# Editing a minibinder against peptidyl-dipeptidase Dcp

The starting design is a 70-residue minibinder that rests two helices and a tail against its target, peptidyl-dipeptidase Dcp from Bacteroidota. All structures here, and all gains, losses and ties in binding, are computed rather than measured.

Target sequence: MGNDSITIRNTFLPSDLELVALLHGKVYGEEHGFPESFETEVRRGLQIFNQNYDPDKDQVWVVEKGSQLVGFILLFHREKNQAQLRYFILDKSCRGTGIGKRLMEEWMSFFREKKYDSAYLYTTSGLDAAVSLYEKHGFVKVSEETTMNFGFPLLEILFRLDKG

Starting design: PLEALRRLRERYGDDPDFPADLALIFRRAPQLSEREFARLLDAVEEAYEELRRRRRSGSSSSSDDERRSF

In silico complex, binder last:
């Protein structure tokens, strides 16, 4: 029996960056029909996060099942004491196990601990499980716009959380 | 893939993150195709080069579009 336990790590190594980008390309490609340009732009965005990483303000959560990277989420500090939630993903193999809920709870705990004033995220259509988690934690839909940010038309839906 | 790994060790072996990263790369290799593994090694090399550049120069402004993106 191999080690199939789920672990969450808060370090982000160069090989993690590539594997998170590959996971995005795989999951969104297979399940949502996104083109290869999506993975390319996810990789670029992760590189920007890495270049601007501040250990006092930012956090990553890398989900591993055994030795395999199977999930991710990050918090990226932004201007005006905002936190952006980005790159939330779970491989199919670890869905329905409570890991998504745990990641969201840890993200919110870090957000509160660092005393951010607000948070935001962008998502797209067809991600109902993630949206349910966002709404349970007080995020509300604000607007939507079709963009070319990923090299193809993608509906991007803005959700915000203000400190109540 | 072996040539890329040799280059990584020669050039970045003294980076404090490299021993942990190398361990992860080896642990993950059996689960990757040859193409995926080669791409991983190339991406890791690029990432270590970017970290080296960041140490020599201050951060530059990022694109405003990434702040308004999925």
């Amino acid at each position: 029996m191999g080690n199939d336990s789920i672990t969450i790590r808060n370090t982000f190594l160069p090989s993690d960056l590539e594997l998170v980008a590959l996971l995005h390309g795989k999951v969104y490609g297979e399940e949502h029909g996104f083109p290869e340009s999506f993975e390319t732009e996810v990789r670029r965005g992760l590189q920007i996060f890495n270049q601007n990483y501040d250990p006092d303000k930012d956090q990553v959560w890398v989900v591993e099942k055994g030795s395999q990277l199977v999930g991710f989420i990050l918090l990226f500090h932004r201007e005006k004491n905002q936190a952006q939630l980005r790159y939330f993903i779970l491989d199919k193999s670890c869905r329905g196990t409570g890991i998504g809920k745990r990641l969201m709870e840890e993200w919110m705990s870090f957000f509160r601990e660092k005393k951010y004033d607000s948070a935001y995220l962008y998502t797209t259509s067809g991600l109902d499980a993630a949206v349910s988690l966002y709404e349970k934690h007080g995020f509300v839909k604000v607007s939507e716009e079709t963009t070319m940010n990923f090299g193809f038309p993608l509906l991007e839906i803005l959700f915000r959380l203000d400190k109540g | 893939p072996l040539e890329a790994l040799r280059r990584l060790r020669e050039r970045y072996g003294d980076d404090p993150d490299f021993p942990a990263d190398l361990a992860l790369i080896f642990r993950r290799a059996p689960q990757l195709s040859e193409r995926e593994f080669a791409r991983l090694l190339d991406a890791v090399e690029e990432a270590y080069e970017e970290l080296r550049r960041r140490r020599r120069s201050g951060s530059s402004s990022s694109s405003d579009d990434e702040r308004r993106s999925f």

Binder helices 2 and 3 gather around the target stretch from Leu13 to Leu19. The tail reaches a separate patch, where binder Phe70 nestles among target residues including Tyr28, Phe38 and Phe150. Each step edits the baseline, the best binder so far.

## 1. D17L

Binder Asp17, in helix 2, lies against target Leu13. In silico, D17L should raise affinity, and it enters the baseline. Leucine keeps the contact and probably suits this hydrophobic neighbor better than a charged group does.

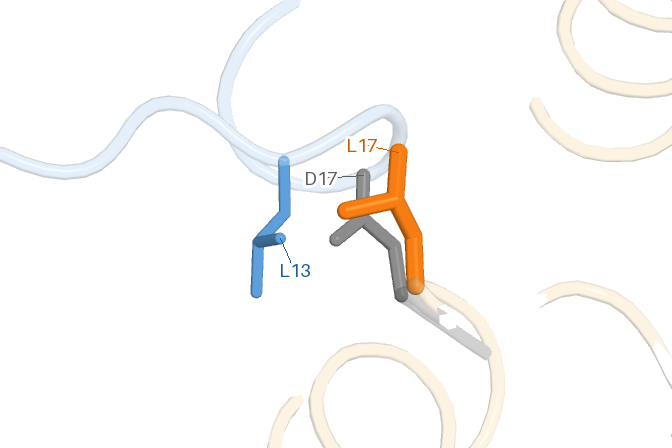
D17L beside target Leu13, with the old side chain gray, the new one orange and the target's residues blue. In every panel, a dashed line is a polar contact in that particular model; the text counts only contacts that most of the models share.

## 2. L24W

Binder Leu24, further along helix 2, also touches target Leu13. With L24W, predicted binding gets worse, so leucine stays. No reliable pose emerges; the indole ring may be too bulky here.

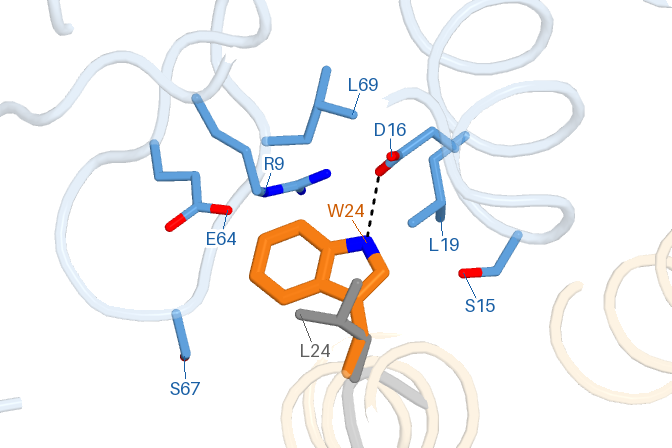
L24W with target Arg9, Ser15, Asp16 and Glu64.

## 3. L24V, V44I, R68N

Binder Leu24 touches target Leu13, and Val44 in helix 3 touches target Ser15. The tail's Arg68 lies against target Tyr122 and has a backbone hydrogen bond to Asn149. Modeling suggests that these edits loosen binding, and the baseline stands. The variant cannot be placed confidently, and no single edit can be blamed.

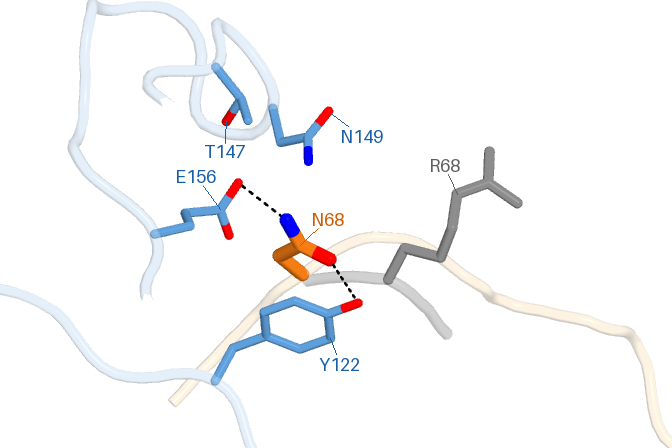
R68N with target Tyr122, Thr147, Asn149 and Glu156.

## 4. R27S, S62M

Arg27 in binder helix 2 contacts target Ser67, partly through a backbone hydrogen bond, while the tail's Ser62 grazes target Ile48 and Asn52. The pair seems not to matter for predicted binding and is not kept. Binder Met62 settles against target Asn52, but binder Ser27 hardly reaches its partner, so gains and losses may cancel.

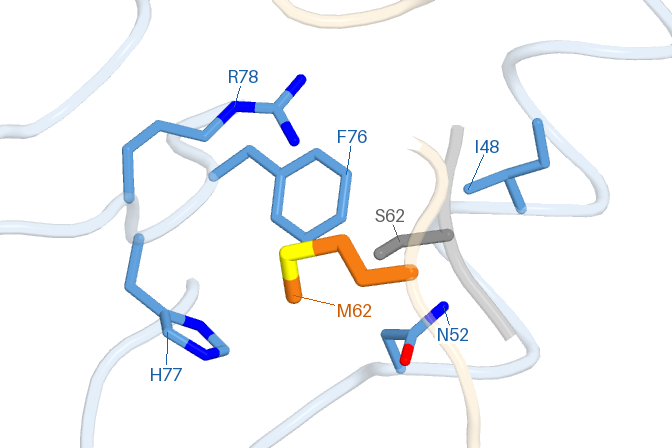
S62M with target Ile48, Asn52 and Arg78.

## 5. L40E

Binder Leu40, in helix 3, rests on target Ser15 and Glu18. In silico, L40E should lower affinity sharply, and it is dropped. There is no dependable pose, but a carboxylate beside target Glu18 would plausibly replace packing with repulsion.

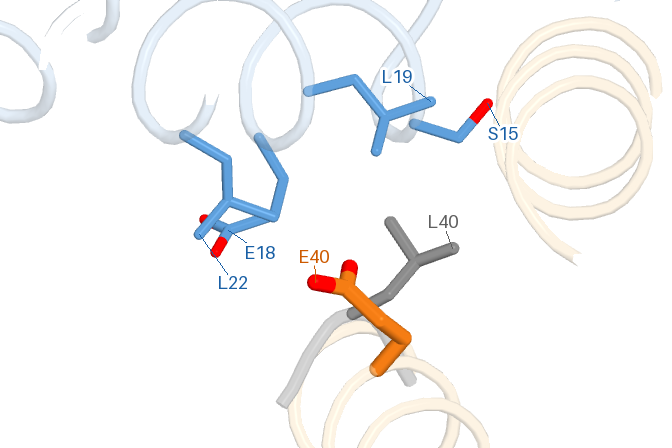
L40E laid onto the earlier design's pose, with target Ser15, Glu18, Leu19 and Leu22.

## 6. L32Y, S60L, S69W

In the binder's loops, Leu32 touches target Leu19, Ser60 hydrogen-bonds to target Asn52, and Ser69 has a backbone hydrogen bond to target Gln84. With these edits, computed binding gets worse, and none is kept. Binder Trp69 finds target Tyr122 and Glu156, but both hydrogen bonds vanish and binder Tyr32 only brushes target Leu19. The losses may outweigh the new packing.

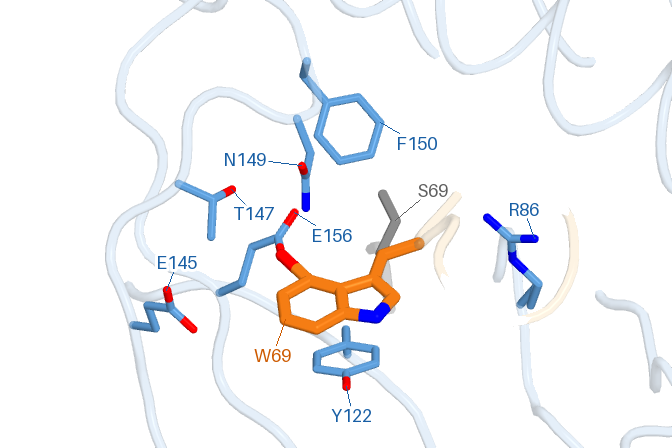
S69W with target Arg86, Tyr122, Phe150 and Glu156.

## 7. L24A, Q31G, R68N

Gln31 in binder helix 2 hydrogen-bonds to target Ser67 and touches Gln68. Binder Leu24 meets target Leu13, and binder Arg68 meets target Tyr122 and Asn149. Modeling suggests that the trio greatly loosens binding, so the baseline holds. Without a trustworthy pose, contacts cannot explain why.

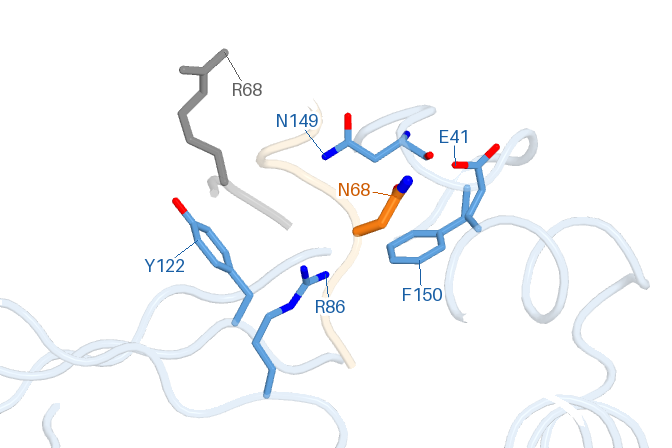
R68N laid onto the earlier design's pose, with target Arg86, Tyr122 and Asn149.

## 8. L24A, Q31G

These edits trim the binder side chains facing target Leu13, Ser67 and Gln68, leaving the tail alone. They seem to hurt predicted binding and are dropped. Binder Ala24 only skims the target and Gly31 has no stable contact; glycine may also weaken the helix. The loss is smaller than in step 7, implying that R68N does additional harm in that combination.

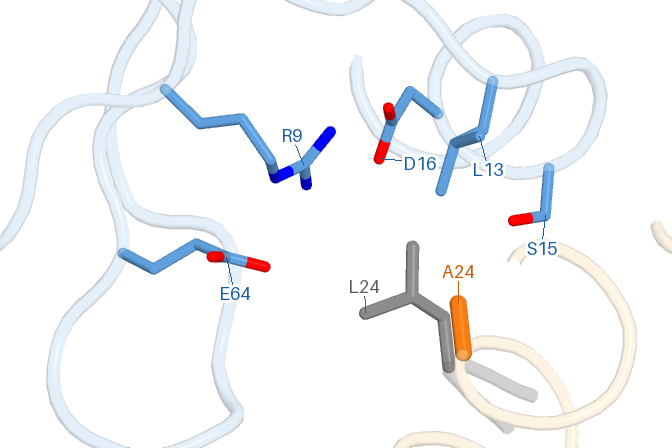
L24A with target Leu13, Ser15 and Asp16.

## 9. L40T, S60K

Binder Leu40 rests on target Ser15 and Glu18, and binder Ser60 hydrogen-bonds to target Asn52. In silico, the pair should lower affinity, leaving the baseline unchanged. Both replacements make only glancing contact. Threonine may be too short to replace leucine, though the lost hydrogen bond could also contribute.

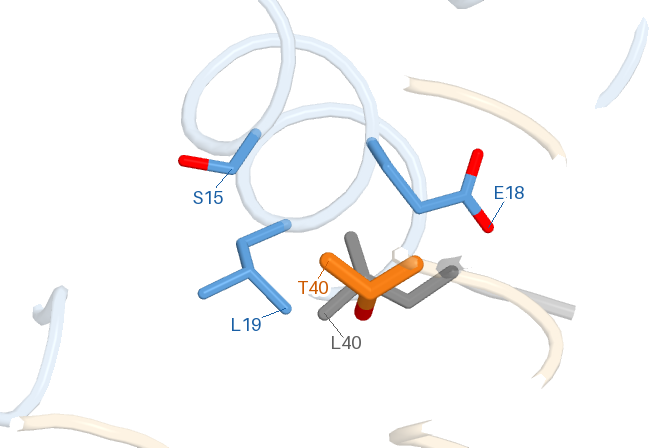
L40T with target Ser15, Glu18 and Leu19.

## 10. D21W, R39Y

Asp21 in binder helix 2 touches target Pro14 and hydrogen-bonds to the backbone and side chain of Ser15. Arg39 in binder helix 3 forms salt bridges with target Glu18 and Glu39, close to the like-charged Arg43. With both replaced, predicted binding gets much worse, and the edits are discarded. The pose is uncertain, but neither aromatic residue is likely to reproduce those polar interactions.

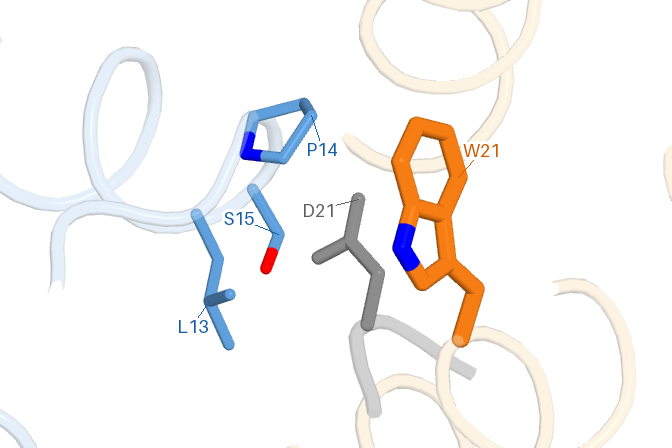
D21W with target Leu13, Pro14 and Ser15.

## 11. L24M, Q31M

Binder Leu24 contacts target Leu13, and binder Gln31 contacts target Ser67 and Gln68. The modeled complex suggests that two methionines leave binding about the same, so the baseline stays. They preserve packing on target Leu13 and Gln68, which suggests that the hydrogen bond to Ser67 is dispensable.

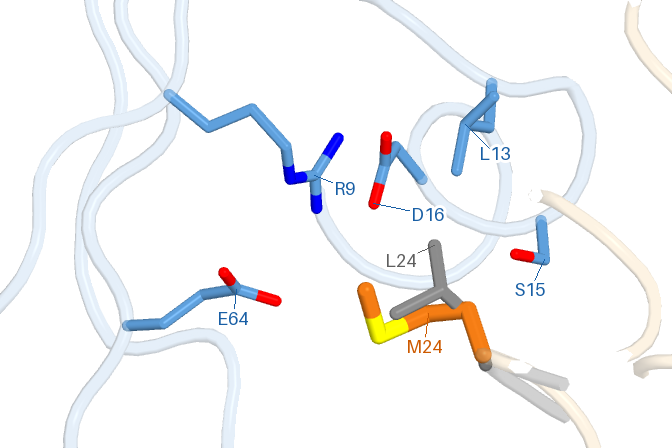
L24M with target Leu13, Ser15 and Asp16.

## 12. Q31H, R68H

Binder Gln31 meets target Ser67 and Gln68, while binder Arg68 meets target Tyr122 and Asn149. The edits seem to make little difference to computed binding and are not adopted. The histidines retain all those partners except Ser67, which may explain the tolerance.

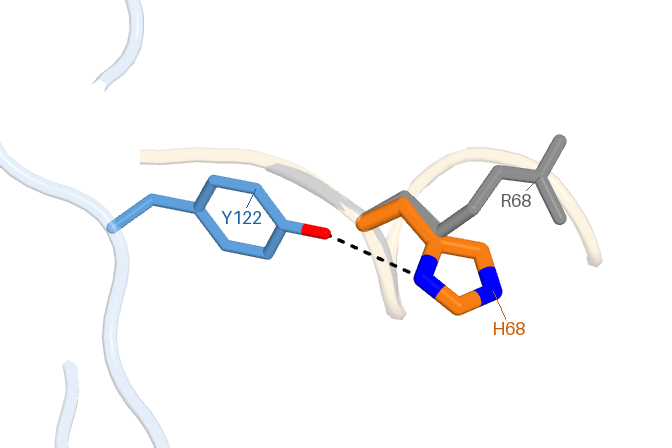
R68H with target Tyr122.

## 13. R39Q

Binder Arg39 pairs with target Glu18 and Glu39. In silico, R39Q should lower affinity, so arginine remains. No pose is convincing, but neutral glutamine cannot form salt bridges, and arginine's charge or reach probably matters.

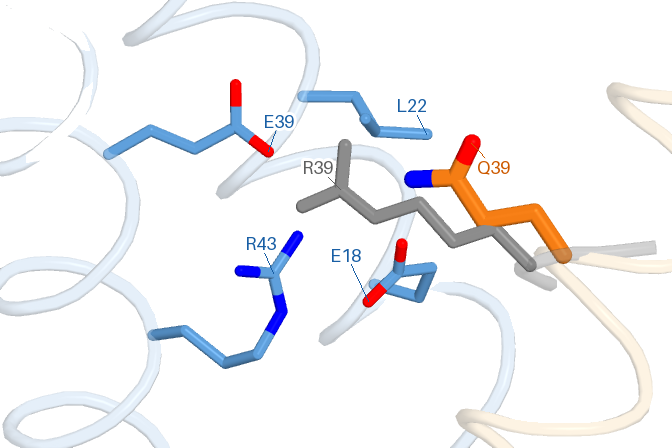
R39Q with target Glu18, Leu22, Glu39 and Arg43.

## 14. A43T, S69G

Ala43 in binder helix 3 touches target Glu18, and the tail's Ser69 has its backbone hydrogen bond to target Gln84. Here predicted binding gets better, and both edits join the baseline. Binder Thr43 keeps the packing and adds a hydrogen bond to target Glu18, while binder Glu36 gains contact with target Leu22. In the tail, Gly69 touches only lightly and Glu66 loses its contacts. The new hydroxyl is a plausible cause, although it is not tested alone.

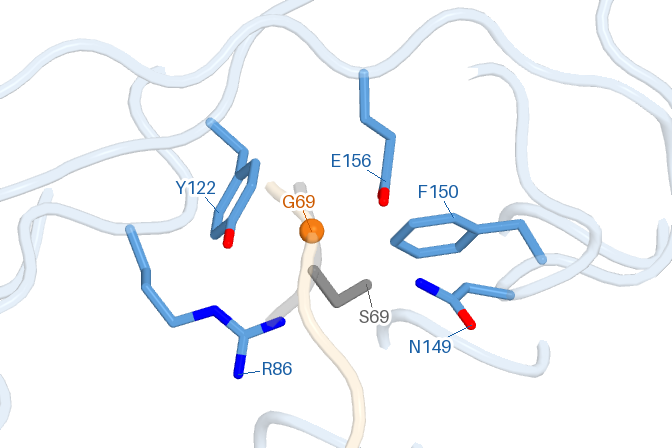
S69G with target Arg86, Tyr122, Phe150 and Glu156.

## 15. L24N, R28N, E66D

Binder Leu24 now only grazes the target, and the tail's Glu66 has no steady partner. Arg28 in binder helix 2 forms salt bridges with target Asp16 and Glu64 and contacts Ser15, Leu19 and Ser67, but sits near the target's positive Arg9. The modeled complex suggests that these edits tighten binding, and all are carried forward.

Binder Asn24 touches target Leu13 and hydrogen-bonds to Ser15 and Asp16. Binder Asn28 stays against target Leu19 and bonds to the backbone of Leu69. Binder Asp66 meets target Ile48 and Arg78 and forms a salt bridge with Arg86. Together, new polar contacts and reduced repulsion may outweigh the lost salt bridges.

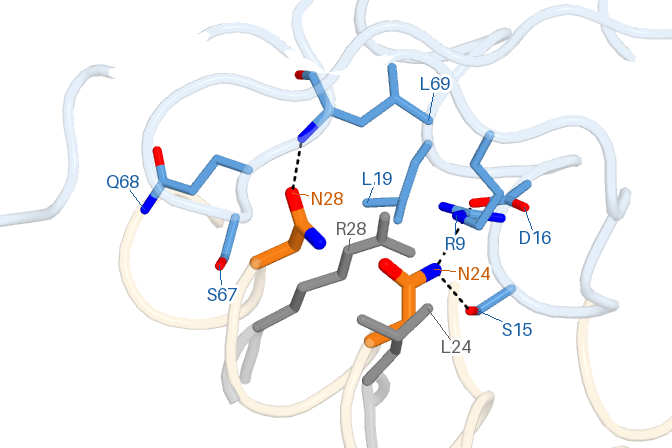
R28N and L24N with target Arg9, Ser15, Asp16, Leu19 and Leu69.

## 16. E50A, L51I

In binder helix 3, Glu50 lies against target Gln51 and Leu51 brushes target Pro14. The pair seems to help predicted binding and enters the baseline. The replacements' own contacts change little and do not explain the gain. Binder Ala47 and Arg54 gain hydrogen bonds to target Asn50, so the helix may seat better.

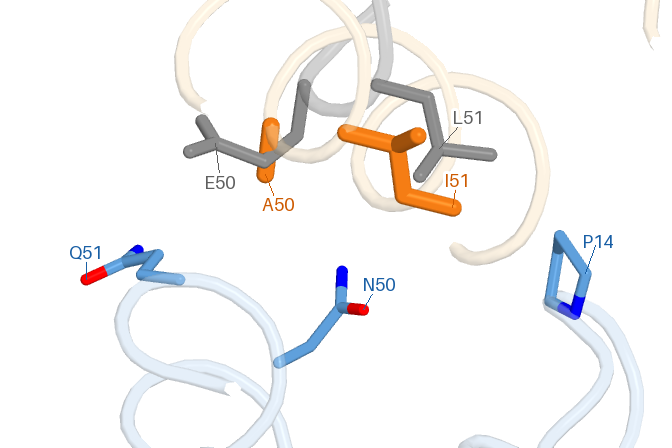
E50A and L51I with target Pro14, Asn50 and Gln51.

## 17. R39S, R54L

Binder Arg39 now lies against target Glu18 and Arg43, while Arg54 in the same helix hydrogen-bonds to target Asn50 and Tyr53. In silico, these edits should lower affinity greatly, and they are dropped. No reliable pose remains. Serine lacks arginine's reach and leucine's side chain cannot hydrogen-bond, so either could contribute.

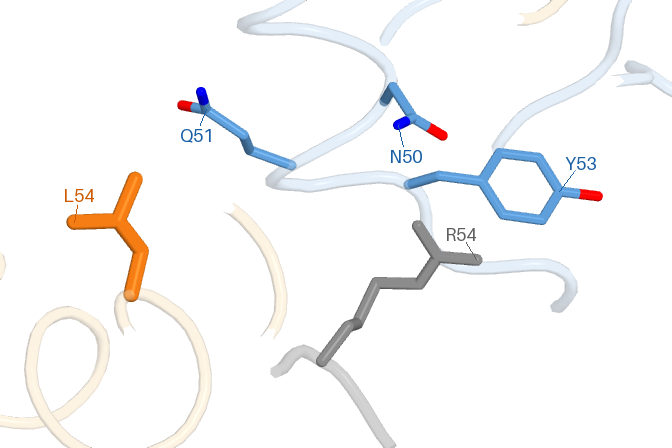
R54L laid onto the earlier design's pose, with target Asn50, Gln51 and Tyr53.

## What this target wants

The best design comes from step 16 and carries D17L, L24N, R28N, A43T, E50A, L51I, E66D and S69G. Its interface is confidently modeled, and its predicted binding is far better than at the start.

Final design: PLEALRRLRERYGDDPLFPADLANIFRNAPQLSEREFARLLDTVEEAYEAIRRRRRSGSSSSSDDDRRGF

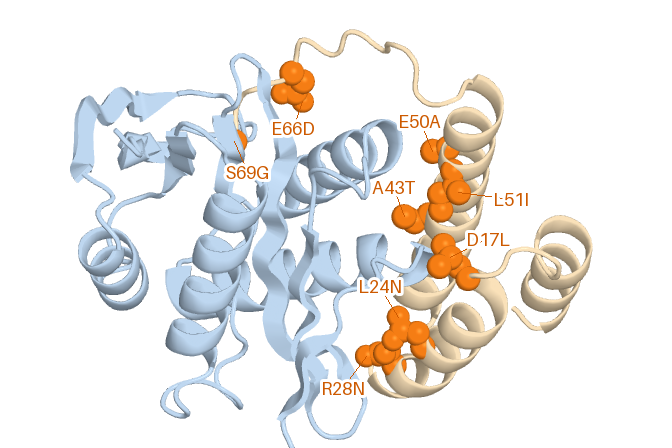
The final complex, with the target pale blue, the binder pale orange and side chains that differ from the start as orange spheres.

On binder helix 2, the predictions favor hydrophobic Leu17 against target Leu13 and Pro14, followed by compact polar residues. Binder Asp21 and Asn24 hydrogen-bond around target Ser15, and binder Asn28 reaches the target backbone. On helix 3, they favor long, positive Arg39, nonpolar Leu40 and hydroxyl-bearing Thr43 around target Glu18, with binder Arg54 donating hydrogen bonds near target Asn50. The tail's aromatic Phe70 remains in its patch, though no edit tests it.

The predictions disfavor tryptophan at binder position 24, an acid at 40 and the loss of Arg39. They also disfavor trimming positions 24 and 31 together, especially alongside asparagine at 68. Many of these preferences come from grouped edits and are best treated as combinations.